Client: Which surface of the target does the binder cover? The target is a CpXC domain-containing protein from Chloroflexota.

Target sequence: MIRVTCFRCRRRFELDPVWVGVELQRQRSRGKSPRHFQAHCPACRAINKISVDEMRKDLEAVSEAIAAALAQQEGAEPAPDSPQPSTAS

Starting binder, a 92-residue minibinder: SRRWEEFYRRWERFQDRRTAAARALIRRLRSQGLSKREIRRRVRANIRPRLRRFFYRVARDLGFSEARFFDEHFETLFDFLRDDVEDFIERN

In silico complex, binder last:
């Protein structure tokens, strides 16, 4: 899990690195090259910036799961934008 | 909540539209011979008032306090829009 401390309310929340990796690939397929990931604080709703470079090791650790999730999406109907799954810690 | 989910959806679509519009502006300014420094300046000046109008419209439509909402989020969202176009300017 990727741990985030909200810049506004200072509460900690976690992001699923598989979901993050799939979302980053979706943005890249739309022609974007994001340097930061947008994450919503579940408590105060503020949009937080998380450096993609700082998440690199977490994403690499689940790279096979990301690839599997992407392969499943290619064989299924395209879903609309998925809401952010997250839990406050 | 429904208001925040709707805000996030409007923000994503606004961000996509602004990125596409900024790329078109960058192509036009480059064809006019402007330097990357001047293109960056004009693109940022183009984005800022449109982001402000987006905030006013969203706050009105969804019932957020305009002043508080603006103070808490504007610079972070401006940074996202800026980051979206910087790679395009540098690559092209």
């Amino acid at each position: 899990m990727i741990r985030v401390t909200c810049f506004r309310c200072r509460r900690r929340f976690e992001l699923d690195p598989v979901w993050v990796g799939v979302e980053l690939q979706r943005q890249r397929s739309r022609g974007k090259s994001p340097r930061h990931f947008q994450a919503h604080c579940p408590a105060c709703r503020a949009i937080n910036k998380i450096s993609v470079d700082e998440m690199r090791k977490d994403l690499e650790a689940v790279s096979e799961a990301i690839a599997a999730a992407l392969a499943q999406q290619e064989g299924a109907e395209p879903a609309p934008d998925s809401p952010q799954p997250s839990t406050a810690s | 909540s429904r208001r925040w989910e709707e805000f996030y959806r409007r923000w994503e679509r606004f961000q996509d539209r602004r990125t596409a519009a900024a790329r078109a502006l960058i192509r036009r300014l480059r064809s006019q011979g402007l330097s990357k420094r001047e293109i960056r300046r004009r693109v940022r000046a183009n984005i800022r008032p449109r982001l402000r109008r987006f905030f006013y419209r969203v706050a009105r439509d969804l019932g957020f306090s305009e002043a508080r909402f603006f103070d808490e989020h504007f610079e972070t969202l401006f940074d996202f829009l800026r980051d979206d176009v910087e790679d395009f300017i540098e690559r092209n």

Consultant: Its first and third helices lie across the target's strands around Gln38 and Ile47, reaching nearby loops and a helix. Every structure and binding outcome here is a computational prediction, not a measurement. Each variant modifies the template, meaning the best binder so far.

Client: Binder Tyr8 rests on target His40 and Ile47 and hydrogen-bonds to Arg45's backbone, while Leu77 also meets Ile47. Tell me if Tyr8Phe with Leu77Ala compromises binding.

Consultant: Yes, predicted binding is compromised, and no reliable pose emerges. Phenylalanine lacks the hydroxyl and alanine covers less of Ile47, so either swap could be responsible.

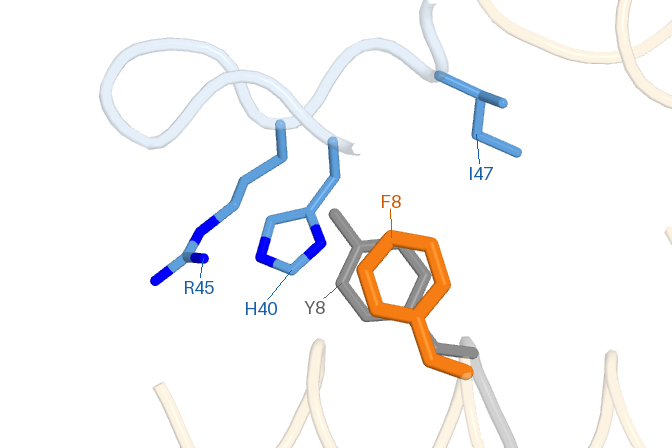
Tyr8Phe near target His40, Arg45 and Ile47, with the old side chain gray, the new one orange and target residues blue. The close-ups each come from a single predicted structure, whose polar contacts are dashed; the text goes by what most predictions agree on, which may be fewer bonds.

Client: Binder Trp4 lies against target Arg45. Glu12 pairs with target Arg26 but sits near acidic Glu23 and Asp81, and Arg68 is near target Arg8. Could Trp4Glu, Glu12Gln and Arg68Gln cost the binder some grip?

Consultant: Yes, the predicted grip loosens, and the placement is uncertain. Relieving like-charge repulsion may not repay the loss of a large ring and a salt bridge.

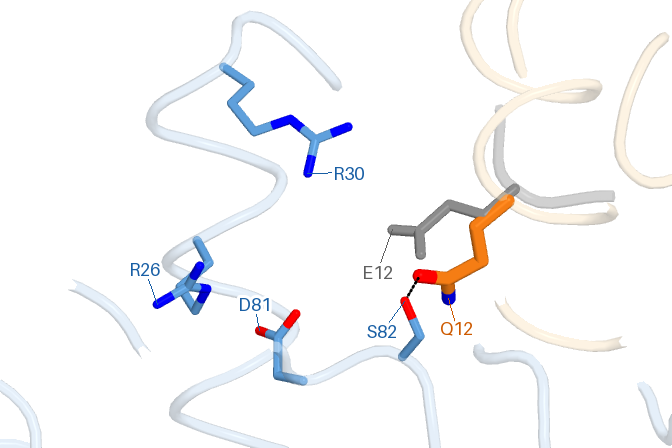
Glu12Gln with target Arg26, Arg30 and Asp81.

Client: Binder Ser1 grazes target Arg45, Asp84 grazes target Lys32, and the binder's Arg30 has no lasting contact. What's the verdict on Ser1Asp, Arg30Lys and Asp84Asn?

Consultant: Favourable: predicted binding improves greatly, and this becomes the template. Asn84 settles against Lys32, Asp1 still only grazes Arg45, and Lys30 stays uninvolved. The closer fit at Lys32 may help, but it hardly explains so large a gain, and no swap is isolated.

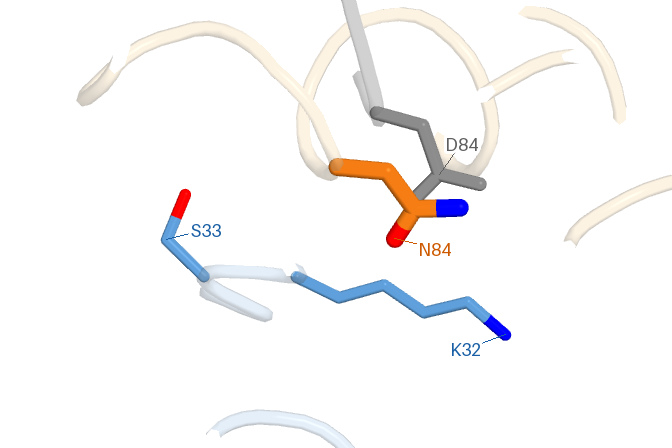
Asp84Asn with target Lys32 and Ser33.

Client: Binder Phe7 leans on target Ile47, Val85 brushes Ser33, and Asp87 touches Ser33 and pairs with Arg35. If the Phe7Asn, Val85Thr, Asp87Leu variant were made, would it lose grip?

Consultant: Yes, its modelled grip would loosen sharply, with no dependable pose. It probably suffers from losing both hydrophobic cover for Ile47 and a counter-charge for Arg35.

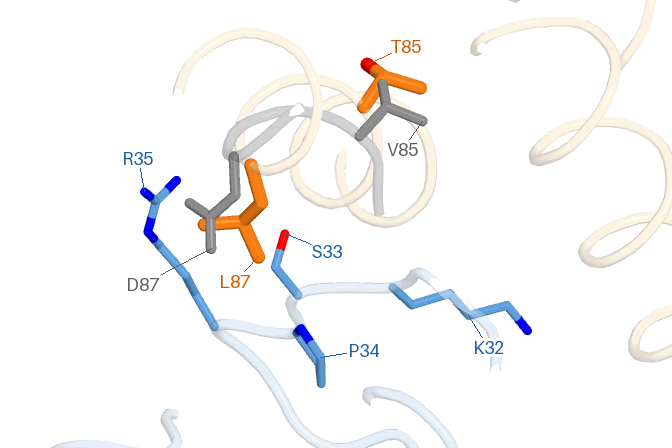
Asp87Leu and Val85Thr, overlaid on the earlier pose, by target Ser33 and Arg35.

Client: Binder Phe80 nestles among target His36, Gln38, Ile47 and Lys49, and Glu12 still pairs with Arg26. Tell me if Glu12Ser with Phe80Met compromises binding.

Consultant: Yes, severely in the prediction, which cannot place the binder reliably. Flexible methionine may fill that site less well than a flat ring, and serine cannot form the salt bridge.

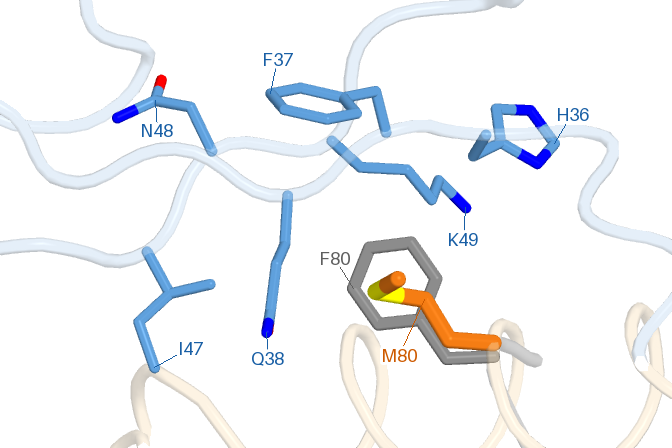
Phe80Met among target His36, Gln38, Ile47 and Lys49.

Client: Binder Asp16 forms salt bridges with target Arg30 and Lys32, Asp79 forms one with Lys49, and Glu86 skims Ser33 and Arg35. Could Asp16Arg, Asp79Gln and Glu86Arg cost some grip?

Consultant: Yes, the computed grip loosens greatly, and the pose is unresolved. Three acids disappear and two positive charges arrive opposite a basic surface, so repulsion is a likely cause.

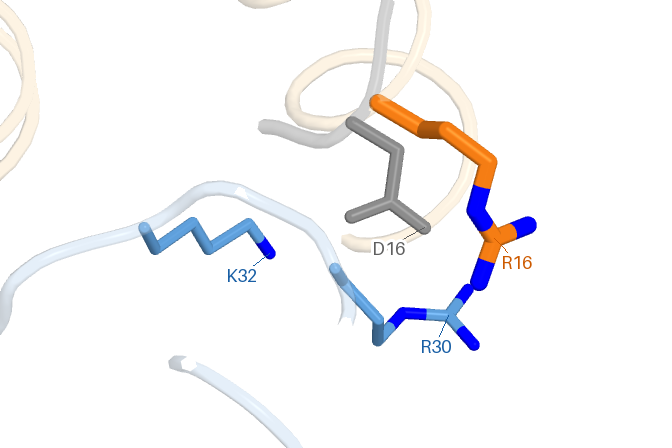
Asp16Arg, overlaid on the earlier pose, by target Arg30 and Lys32.

Client: Binder Gln15 hydrogen-bonds to target Gln38, and Arg23 to the backbone of target Gly31. What's the verdict on Gln15Asp with Arg23Lys?

Consultant: Favourable, with stronger predicted binding, so both enter the template. Both hydrogen bonds survive, and Asp15 adds a salt bridge to target Lys32. That extra pairing is a plausible reason, though Lys23 may contribute.

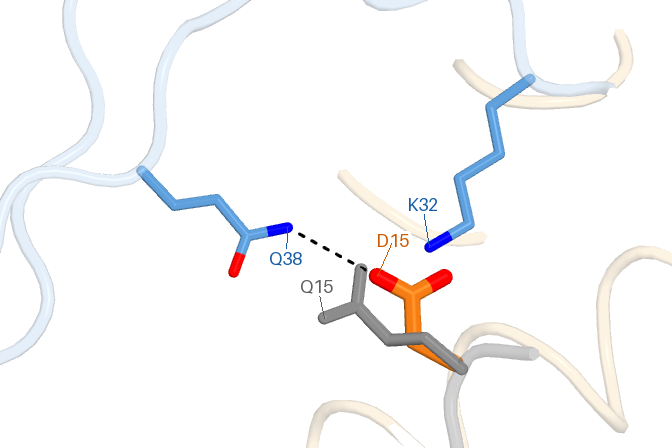
Gln15Asp with target Lys32 and Gln38.

Client: Binder Glu12 pairs with target Arg26, close to Glu23, and Glu86 now rests on target Arg35. If the Glu12His, Glu86Ala variant were made, would it lose grip?

Consultant: Yes, its predicted grip would be far looser. His12 only brushes target Gln38, His40 and Asp81, and Ala86 only brushes Ser33 and Arg35. Binder Asn84 gains a backbone hydrogen bond to Ser33, apparently too little to replace two acids facing arginines.

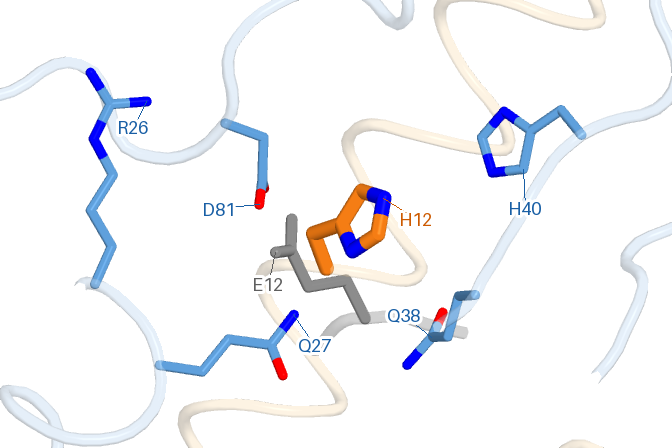
Glu12His with target Arg26, Gln38, His40 and Asp81.

Client: Binder Tyr8 contacts target His40, Arg45 and Ile47, Phe80 sits on the strands, and Asp87 pairs with Arg35. Tell me if Tyr8Asn, Phe80Tyr and Asp87Ile compromise binding.

Consultant: Yes, predicted binding falls steeply, leaving no trustworthy pose. A lost ring, a lost salt bridge and a hydroxyl added in close quarters could each matter.

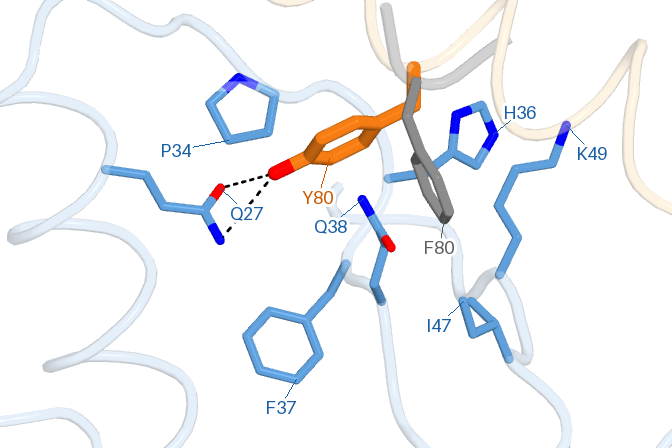
Phe80Tyr among target His36, Gln38, Ile47 and Lys49.

Client: Binder Lys23 hydrogen-bonds to target Gly31's backbone, while Arg68 currently has no consistent partner. Could Lys23Glu with Arg68His cost some grip?

Consultant: Yes, the modelled grip loosens a great deal. The binder's new Glu23 scarcely reaches Gly31, and His68 finds no partner. Lysine can donate a hydrogen bond to a backbone carbonyl and glutamate cannot, which may explain the loss.

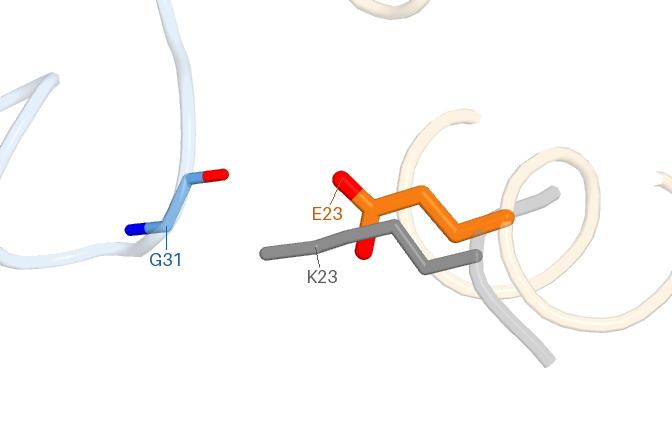
Lys23Glu beside target Gly31.

Client: Binder Asp16 bridges target Arg30 and Lys32, and Asp79 pairs with Lys49. What's the verdict on Asp16Glu with Asp79Ala?

Consultant: Unfavourable, with much weaker predicted binding and no settled pose. Glutamate keeps the charge but may be too long here, or losing the Lys49 salt bridge may be enough by itself.

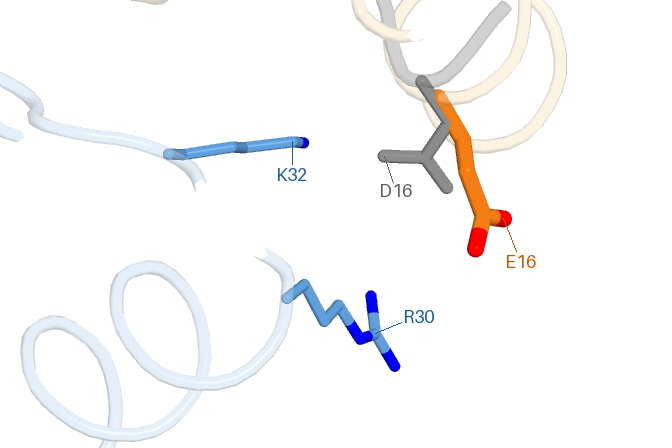
Asp16Glu with target Arg30 and Lys32.

Client: Binder Asp83 touches target Arg35 and hydrogen-bonds to His36, while Tyr8 sits against His40, Arg45 and Ile47. If the Tyr8Arg, Asp83Ile variant were made, would it lose grip?

Consultant: Yes, its expected grip would loosen drastically, with its placement in doubt. Arginine might be repelled by target Arg45, and isoleucine's side chain cannot hydrogen-bond to His36.

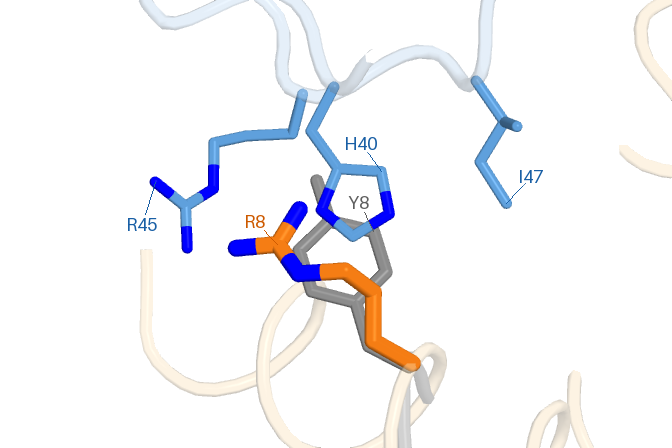
Tyr8Arg, overlaid on the earlier pose, by target His40, Arg45 and Ile47.

Client: Binder Trp4 covers target Arg45, and Phe80 touches His36, Gln38, Ile47 and Lys49. Tell me if Trp4Tyr with Phe80Lys compromises binding.

Consultant: Yes, heavily in the model. Tyr4 still covers Arg45. Lys80 keeps only Gln38 of its old partners, hydrogen-bonds to target Gln27 and approaches the like-charged Lys32. Binder Asn84 gains a backbone bond to Ser33, but Glu5 and Tyr8 lose contacts with Arg45, and binder Phe7 leaves Ile47. Replacing the ring with a charge probably unsettles the wider interface.

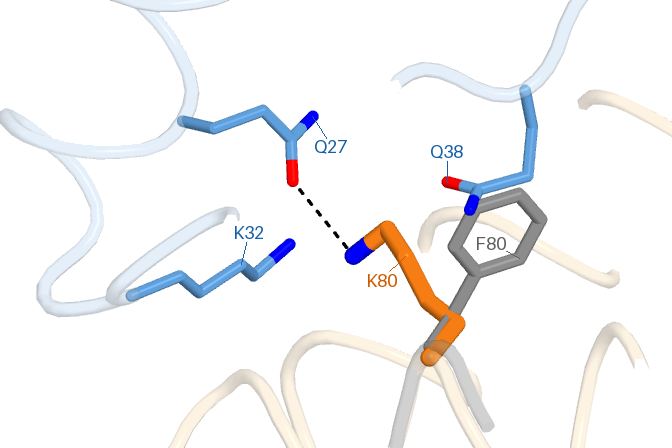
Phe80Lys with target Gln27, Lys32 and Gln38, the old binder overlaid on the new pose.

Client: Binder Asp15 engages target Lys32 and Gln38, and Arg68 has no regular contact. Could Asp15Met with Arg68Asn cost some grip?

Consultant: Yes, the predicted grip is far weaker, without a credible pose. Methionine offers neither a charge nor a good hydrogen-bonding group, making it the likelier cause, though Asn68 isn't excluded.

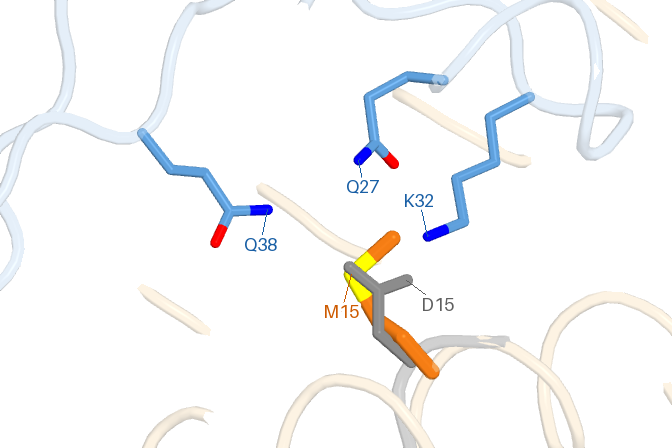
Asp15Met, overlaid on the earlier pose, by target Lys32 and Gln38.

Client: Binder His73 lies against the target's Phe7, Ala46 and Ile47, while Phe69 has no stable target contact. What's the verdict on Phe69Leu with His73Gln?

Consultant: Favourable: computed binding improves, and both join the template. Gln73 touches Ile47 and hydrogen-bonds to its backbone, and binder Tyr8 gains another hydrogen bond to Arg45. A flexible amide probably suits this strand's backbone, although Leu69, still out of contact, could help indirectly.

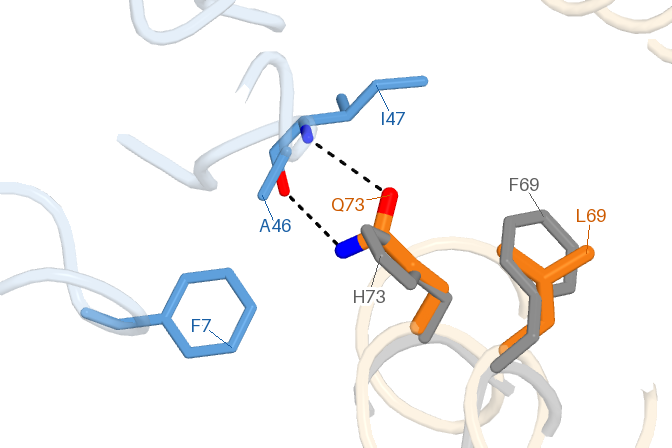
His73Gln and Phe69Leu with target Phe7, Ala46 and Ile47.

Client: Binder Ala22, Tyr56 and Ala67, one in each helix, make no sustained target contact. If the Ala22Gln, Tyr56Arg, Ala67Arg variant were made, would it lose grip?

Consultant: Yes, its predicted grip would loosen greatly, although the new residues also stay clear of the target. Around target Arg45, binder Glu5 loses its salt bridge and Tyr8 its packing and one hydrogen bond. Gln73 gains a bond to Arg45's backbone, and Asp87 packs against Arg35. The cause is unclear, but altered helix packing or added positive charge could act indirectly.

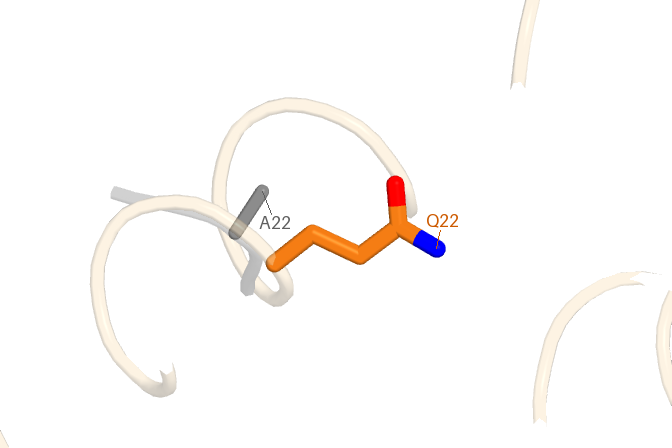
Ala22Gln, with no target residue close enough to draw.

Client: Binder Trp11 touches and hydrogen-bonds to target Gln38, and Phe80 contacts His36, Phe37, Gln38, Ile47 and Lys49. Tell me if Trp11Tyr with Phe80Tyr compromises binding.

Consultant: Yes, predicted binding is badly compromised, and no convincing pose is found. Both positions stay aromatic, so exact ring shape and the placement of polar groups seem to matter around Gln38.

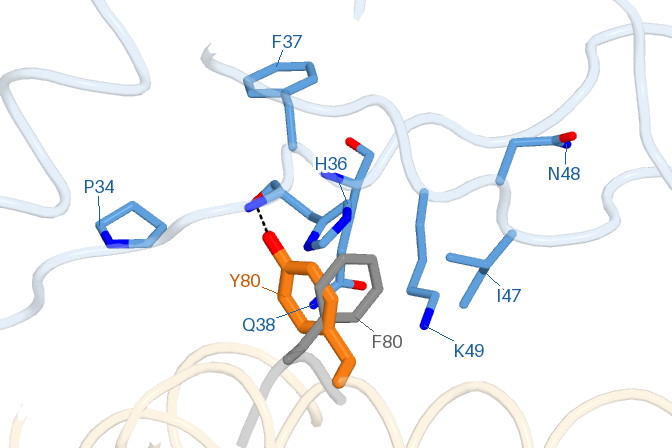
Phe80Tyr among target His36, Phe37, Gln38, Ile47 and Lys49.

Client: Which design comes out best?

Consultant: The template carrying Ser1Asp, Gln15Asp, Arg23Lys, Arg30Lys, Phe69Leu, His73Gln and Asp84Asn. It is predicted to bind far better than the start, with a confidently modelled interface.

Its sequence: DRRWEEFYRRWERFDDRRTAAAKALIRRLKSQGLSKREIRRRVRANIRPRLRRFFYRVARDLGFSEARLFDEQFETLFDFLRDNVEDFIERN

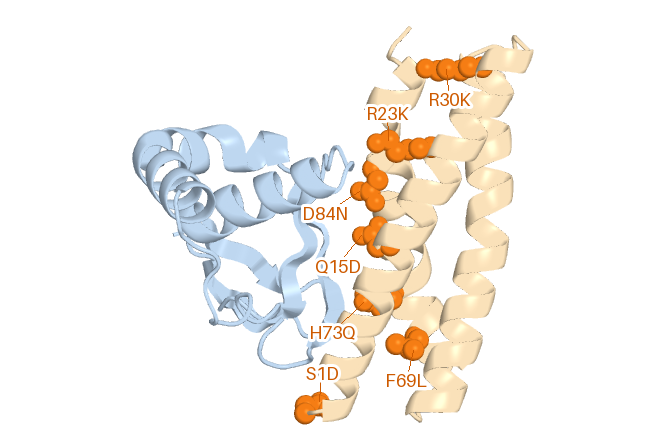
The final complex, with the target pale blue, the binder pale orange and side chains that differ from the start as orange spheres.

Client: So what does this target want from a binder?

Consultant: The predictions favor a hydrophobic centre ringed by acids. On the binder, Phe80 spans the strands, Tyr8 and Leu77 cover target Ile47, Trp11 meets Gln38, and Trp4 covers Arg45.

Around them, binder acids answer the target's positive charges: Asp1 and Glu5 for Arg45, Glu12 for Arg26, Asp15 and Asp16 for Lys32, Asp16 also for Arg30, Glu72 for Arg8, Asp79 for Lys49, and Asp87 for Arg35. Hydrogen bonds complete the fit, from binder Asp83 to His36, and from Lys23, Gln73 and Asn84 to the target's backbone at Gly31, Ile47 and Ser33.

Because swaps always come in groups, the case for any single position is an inference. Still, the predictions argue against replacing the central rings, even with similar ones, stripping acids that face basic residues, or adding positive charge opposite them. They also caution against an acid at binder position 23, and against assuming that residues away from the interface are free to change.